# Mutating a minibinder against glycolipid transfer protein

The target is glycolipid transfer protein from *Aureobasidium melanogenum*.

Target sequence: MAAFPPGGTFFDTLKRSFTDVPVESGKIATTQFLEACESLTTLFDVLGSTAFKPVKSDMTGNIKKIRDRQLAAPVDSETLQDLVRNELATKKHTATEGLVWLNRALDFTAQALRQNLTNSGEEVSVSFRSAYGNTLSKHHSFMIKPIFSAAMSATPYRKDFYAKLGDDQARVEKELGVWLSSLENIVKILNDFLASKEAKW

Starting binder: SFEKAFDYLGELGFEEYFDEWLEIVIDELIEREDEELVEEFFTGLTKFYKKYPKKPFGKKSVKALFDLAEEYGADDAFDVLEEMRKKAKQ

Here is the predicted structure of the unmutated complex.
């Protein structure tokens, strides 16, 4: 279990917060975005459950696909939009497809956490099931859907979830809300961009 | 893909859920009546068993797998299914 400073939260432990990912003229900085995604995956570790292992594993693999492209073509990859445009121009789509799936996982996570944050009587499993229906389920086969259903049934009770993020629940909720606002903005930008013709292969 | 689904199943680690998951998947395979899909399923199952040979399926599940393999002529799967039958839990 990660140690927080007295009165601190999980958000104090992040190597990169989504609040610190540069977005200039709608373009998302690749390096800081990937660091923020890696930081998000540690949320699943803090929960102390194997329930989110498939989500974490997929995100990690997709982060690696994008990072591998960035390392192979750093000048052409300073923003996610540039990375996508330049990769597709080479008739390859490994990192672009990785970004599509990574963004779907980010959208899933953002919707689940926002719903639970705004509905204080709702258990975390209910929020994640709702988010799954809105995001990932339409992209999953009949073999995968019941695996994720089982995983979401294994989520902690709401009070235990928030307690793992910090001792002061009001501060946890405030910081979660700020962090979510930035994540939601990035997901919206990526939803629009990845739906556009320039991101199709 | 089926291989990705089997990887998730092994990674998730809820072994008592494996039989329930399999029932759902077999029901859908039967409903779809797609021989190529069934072949892909058994290819994935064979790889899954080789990777996780100690992840047992129940006796009822193994029988359902044999019935499916016989109906669709998935003869390549019979050796693996026989090993599963020997290890099947009650």
């Amino acid at each position: 279990m990660a140690a927080f400073p007295p009165g601190g939260t999980f958000f104090d432990t992040l190597k990169r917060s989504f609040t610190d990912v540069p977005v200039e003229s709608g373009k998302i900085a690749t390096t800081q975005f990937l660091e923020a995604c890696e930081s998000l995956t540690t949320l699943f570790d803090v929960l102390g459950s194997t329930a989110f292992k498939p989500v974490k594993s997929d995100m990690t693999g997709n982060i690696k696909k994008i990072r591998d492209r960035q390392l192979a073509a750093p000048v052409d990859s300073e923003t996610l939009q540039d990375l996508v445009r330049n990769e597709l121009a080479t008739k390859k789509h490994t990192a672009t497809e990785g970004l599509v799936w990574l963004n779907r996982a980010l959208d899933f996570t953002a919707q689940a956490l926002r719903q639970n944050l705004t509905n204080s009587g709702e258990e975390v499993s209910v929020s994640f099931r709702s988010a799954y229906g809105n995001t990932l389920s339409k992209h999953h086969s009949f073999m995968i859907k019941p695996i994720f259903s089982a995983a979401m049934s294994a989520t902690p009770y709401r009070k235990d979830f928030y307690a793992k993020l910090g001792d002061d629940q009001a501060r946890v909720e405030k910081e979660l809300g700020v962090w979510l606002s930035s994540l939601e903005n990035i997901v919206k930008i990526l939803n629009d961009f990845l739906a556009s013709k320039e991101a199709k292969w | 893909s089926f291989e990705k689904a089997f990887d998730y199943l092994g990674e998730l680690g809820f072994e008592e859920y494996f039989d329930e998951w399999l029932e759902i998947v077999i029901d859908e395979l039967i409903e779809r009546e797609d021989e190529e899909l069934v072949e892909e399923f058994f290819t994935g199952l064979t790889k899954f068993y080789k990777k996780y040979p100690k992840k047992p399926f129940g006796k009822k599940s193994v029988k359902a797998l044999f019935d499916l393999a016989e109906e669709y002529g998935a003869d390549d799967a019979f050796d693996v299914l026989e090993e599963m039958r020997k290890k099947a839990k009650q």

Every structure and every verdict on binding here comes from prediction, not measurement.

## Y17K

Q: What does Y17K, in the binder's second helix, do?

A: It is predicted to impair binding. Tyrosine lies against target P146 and A150 and hydrogen-bonds to the P146 backbone, whereas lysine finds no lasting partner. A flexible, charged side chain probably suits this nonpolar patch poorly. The starting design remains the current lead.

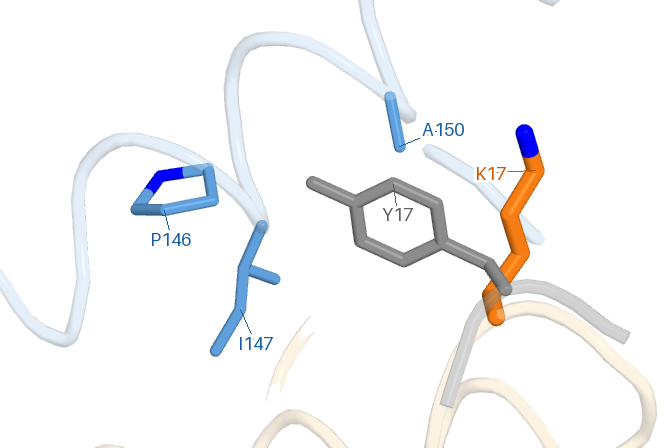
Y17K near target P146, I147 and A150, with the old side chain gray, the new one orange and target residues blue. Only one of the repeated predictions is pictured each time, with dashes for its possible hydrogen bonds; only those that persist from model to model count as bonds in the text.

## F6Y

Q: Does adding a hydroxyl in the first helix, through F6Y, matter?

A: The mutant scores about level with the current lead and is set aside. Neither ring makes steady contact with the target, which may explain the indifference.

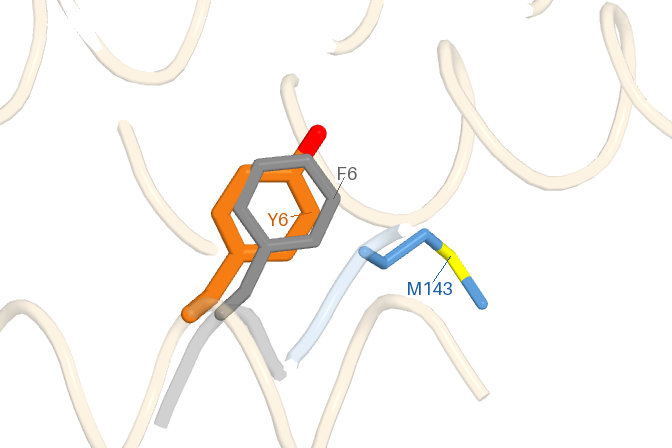
F6Y, shown with target M143.

## W21F

Q: How does W21F, a smaller ring in the second helix, fare?

A: It scores far below the current lead. Tryptophan touches target P146 and I147 and hydrogen-bonds to the M143 backbone. Phenylalanine reaches M143 and I147 but has no donor for that bond, a likely reason for the drop.

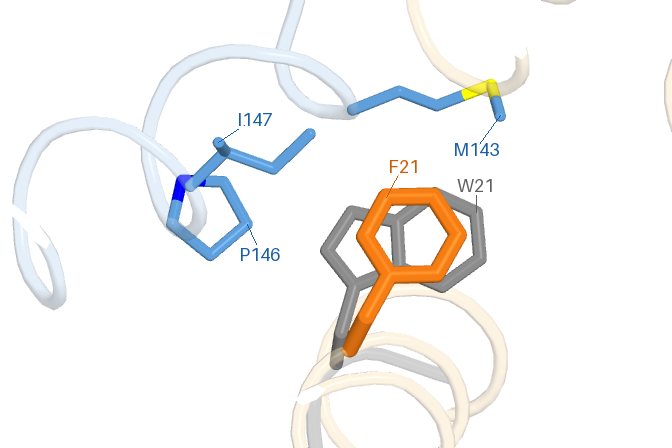
W21F beside target M143, P146 and I147.

## W21L

Q: What about W21L, with an aliphatic side chain?

A: This mutant probably ranks below the current lead. Leucine keeps the contacts with target P146 and I147 but loses the bond to M143, again suggesting that nonpolar contact alone is insufficient here.

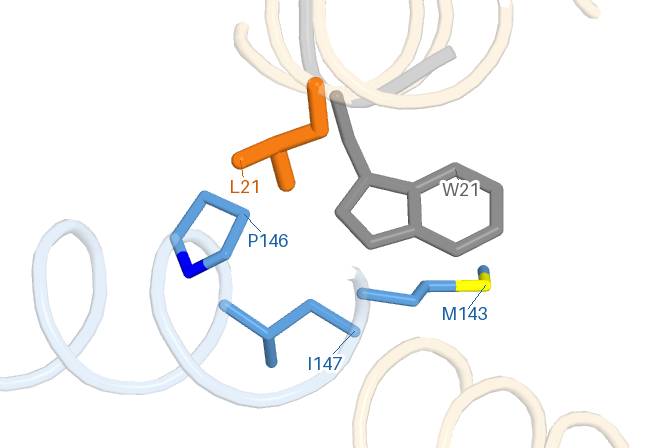
W21L beside target M143, P146 and I147.

## Y8F

Q: What follows when Y8F removes a hydroxyl from the first helix?

A: It is predicted to impair binding, though with some doubt. The ring still sits against target I144, I147 and F148, but the hydrogen bond to D58 and the contact with P54 disappear. Tyrosine seems suited to a spot where nonpolar surface meets an acidic group.

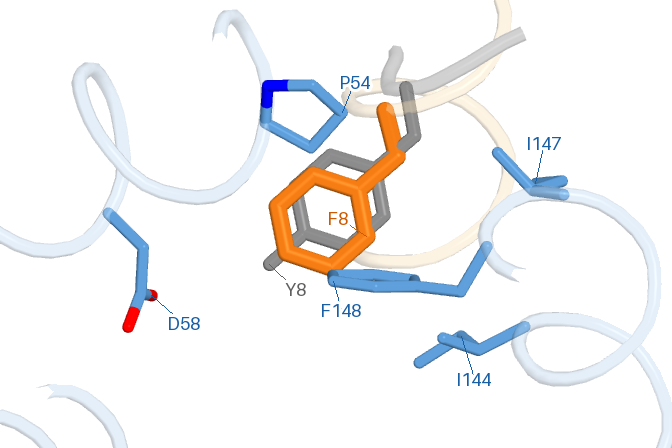
Y8F among target P54, D58, I144, I147 and F148.

## A5V

Q: How does the first helix take the added bulk of A5V?

A: Predicted binding is about unchanged, and alanine stays. Valine adds target I144 to the existing M143 contact, but the binder shifts and its K4 loses a salt bridge to target D58. Gains and losses may cancel.

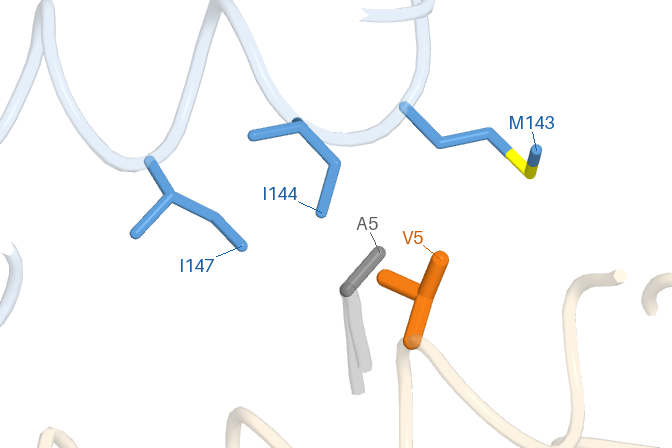
A5V near target M143, I144 and I147.

## L12M

Q: What comes of L12M, further along the first helix?

A: It is predicted to improve binding, and this mutant becomes the current lead. Leucine touches target A51, P54 and A151. Methionine touches P54 and I147, while its backbone hydrogen-bonds to T50. Its flexible, unbranched chain may settle more easily between these nonpolar residues.

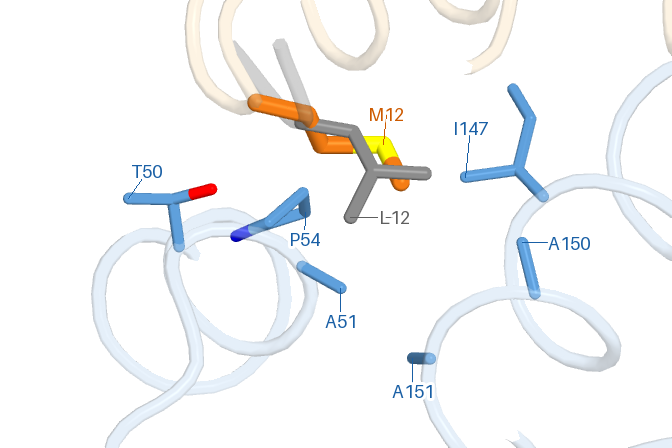
L12M among target T50, A51, P54, I147 and A151.

## F2W

Q: Does enlarging a ring near the start of the first helix, with F2W, change anything?

A: The mutant roughly ties with the current lead and is not kept. Both rings rest against target F142 and M143, so the larger one finds no additional partner.

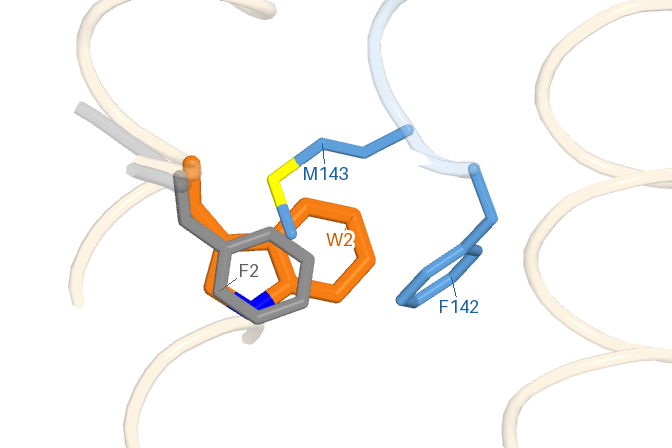
F2W beside target F142 and M143.

## W21Y

Q: Where does W21Y land?

A: It scores slightly above the current lead and takes its place, carrying L12M+W21Y. Tyrosine preserves the hydrogen bond to the target's M143 backbone and the contacts with P146 and I147, and also leans against M143. Its hydroxyl can donate a bond as tryptophan's NH does, which plausibly separates both from phenylalanine and leucine.

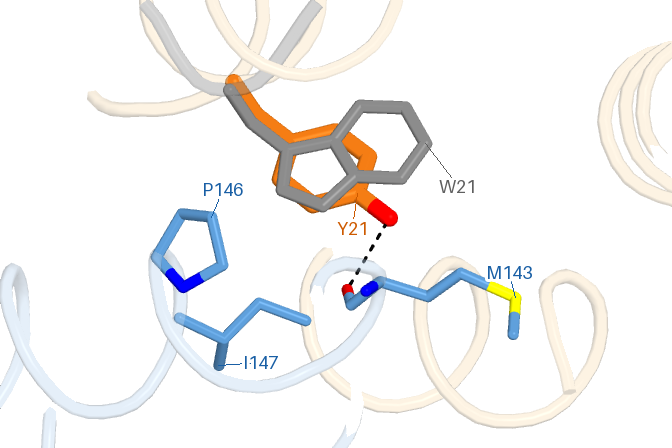
W21Y beside target M143, P146 and I147.

## M12S

Q: What happens when M12S brings in a small polar residue?

A: The mutation is predicted to impair binding. Methionine in the current lead contacts target A51, P54 and I147 and has a backbone bond to T50. Serine only grazes T50, and is presumably too short and polar to cover this patch.

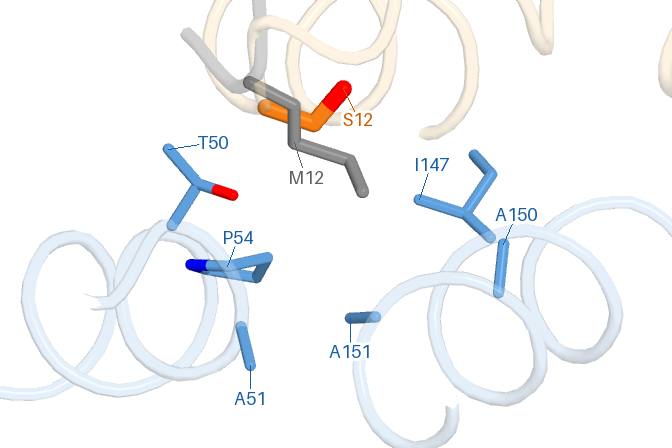
M12S among target T50, A51, P54 and I147.

## F2Y

Q: How does F2Y compare?

A: It scores below the current lead. Tyrosine keeps target M143 but loses F142, as does binder L37. Since tryptophan is tolerated here, the trouble may be the hydroxyl more than size.

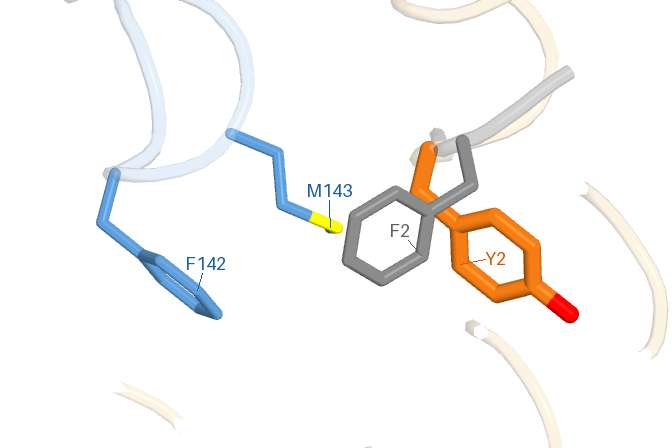
F2Y beside target F142 and M143.

## A5V+M12E

Q: What does A5V+M12E, adding bulk and a charge to the first helix, do?

A: The pair is predicted to impair binding. Valine makes firmer contact than alanine with target M143. Glutamate forms a backbone hydrogen bond to target K53 but gives up methionine's contacts with T50, A51, P54 and I147. A charge on that nonpolar patch is a plausible cause, though neither mutation is tested alone on this lead.

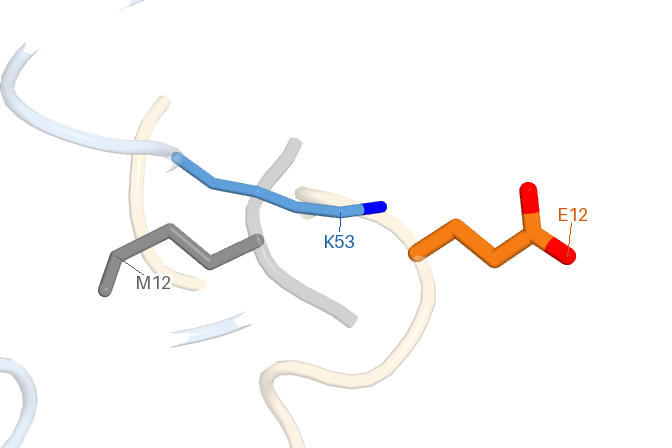
M12E near target K53, with the old binder laid onto the new pose.

## A5V+Y17F

Q: And A5V+Y17F, which changes both the first and second helices?

A: This mutant scores below the current lead. Valine meets target M143 and I144, and phenylalanine extends tyrosine's A150 contact to T50, A151 and A154. However, the binder moves, and its Y8 trades the hydrogen bond to target D58 for one to the P54 backbone. That rearrangement may outweigh the new contacts, but it cannot be assigned to either mutation.

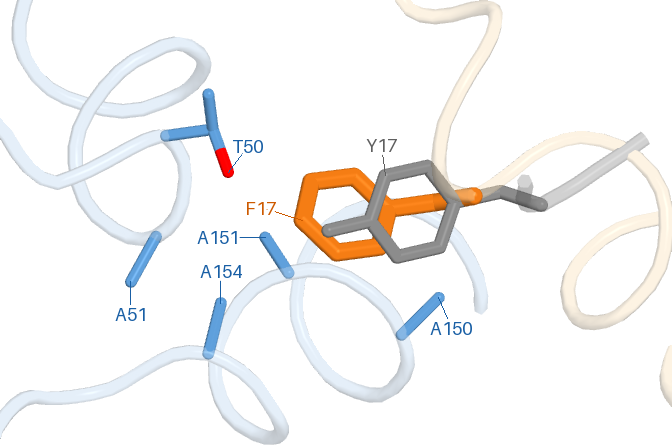
Y17F among target T50, A51, A150, A151 and A154.

## Y21L+E40W

Q: What results from Y21L+E40W, in the second and third helices?

A: The pair falls far below the current lead. Leucine retains target P146 and I147 but loses both the contact and the hydrogen bond with M143. Binder E40 only brushes M143, and tryptophan there finds no stable partner. The missing bond fits the earlier pattern at position 21, although E40W may contribute.

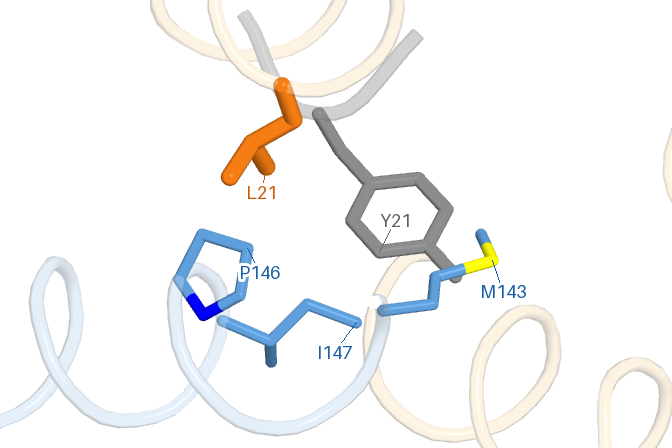
Y21L beside target M143, P146 and I147.

## M12L+F18E

Q: How does M12L+F18E, restoring leucine and adding an acid to the second helix, fare?

A: It is predicted to improve binding and becomes the current lead. Leucine keeps the backbone bond to target T50 and touches A151 in place of A51, P54 and I147. Binder Y8 gains target F148, binder F14 gains target A154, and binder Y17 bonds to the target's P146 backbone.

Position 18 has no steady target contact before or after. Because methionine earlier outscores leucine, an indirect effect of F18E is possible, but the mutation is never isolated and the contacts do not settle the matter.

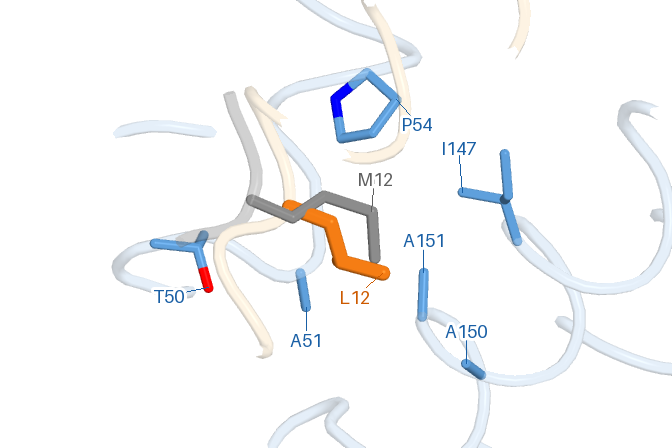
M12L among target T50, A51, P54, I147 and A151.

## L12Y

Q: What does an aromatic ring do here, in L12Y?

A: It is predicted to impair binding severely. Tyrosine touches target P54 and I147 and bonds to the I147 backbone, but leucine's links to T50 and A151 vanish. Binder K4 and E11 also lose their bonds to target D58 and S57, respectively. The rigid ring may be too bulky to fit without disturbing its neighbors.

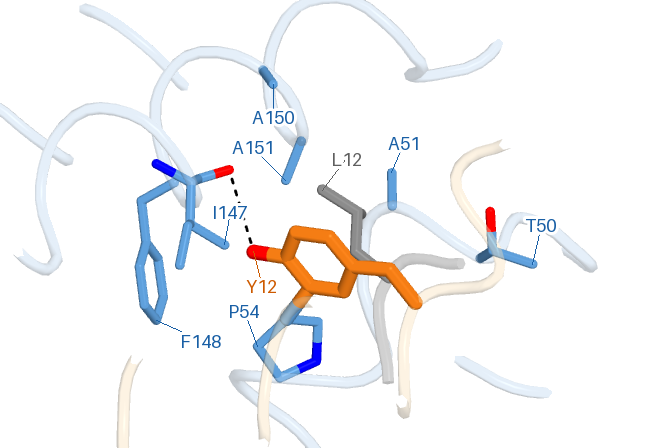
L12Y among target T50, P54, I147, F148 and A151.

## E11L+L37M

Q: What is the effect of E11L+L37M, in the first and third helices?

A: The mutant scores about the same as the current lead and is not adopted. Position 11 exchanges a hydrogen bond to target S57 for contact with K53, while position 37 keeps target F142 but loses M143. Binder L12 gains nonpolar contacts and binder K4 loses its salt bridge, so the changes may offset one another.

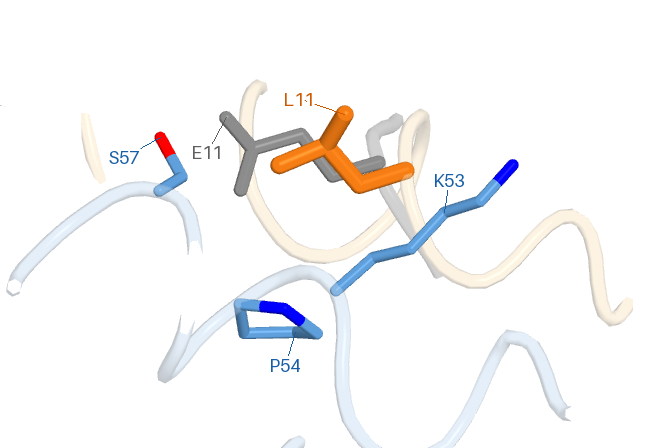
E11L near target K53, P54 and S57.

## The final design: F18E+W21Y

The best design carries F18E+W21Y, with position 12 back at leucine. It scores far above the start, and its interface is predicted with confidence.

Final binder: SFEKAFDYLGELGFEEYEDEYLEIVIDELIEREDEELVEEFFTGLTKFYKKYPKKPFGKKSVKALFDLAEEYGADDAFDVLEEMRKKAKQ

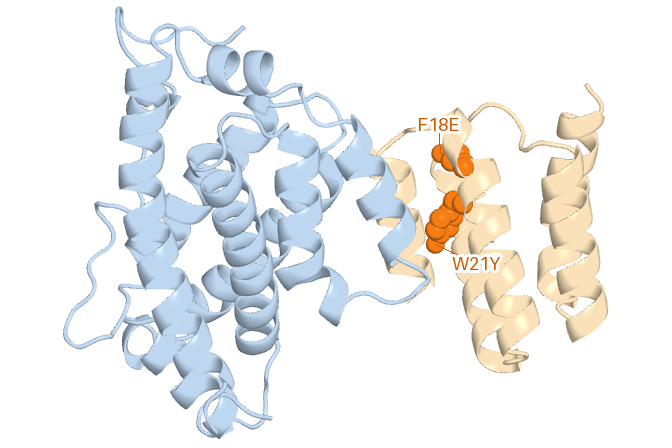
The final complex, with the target pale blue, the binder pale orange and the side chains changed by F18E+W21Y as orange spheres.

## What this target wants from a binder

The predictions favor nonpolar coverage of the target from F142 to A154, supported by well-placed hydrogen bonds. Binder position 21 does best with an aromatic donor to the target's M143 backbone, with tyrosine slightly ahead of tryptophan. Tyrosine is also favored at binder position 17, bonding to the target's P146 backbone, and probably at position 8, bonding to target D58.

Binder position 12 suits a medium-sized nonpolar side chain, leucine or methionine, and position 2 suits phenylalanine or tryptophan against target F142 and M143. Glutamate at binder position 18 belongs to the best design, though its own contribution is unknown.

The predictions argue against removing the donor at binder position 21, placing lysine at 17 or tyrosine at 2, and using serine, tyrosine or possibly glutamate at 12. Extra bulk at positions 2 and 5 brings no predicted gain.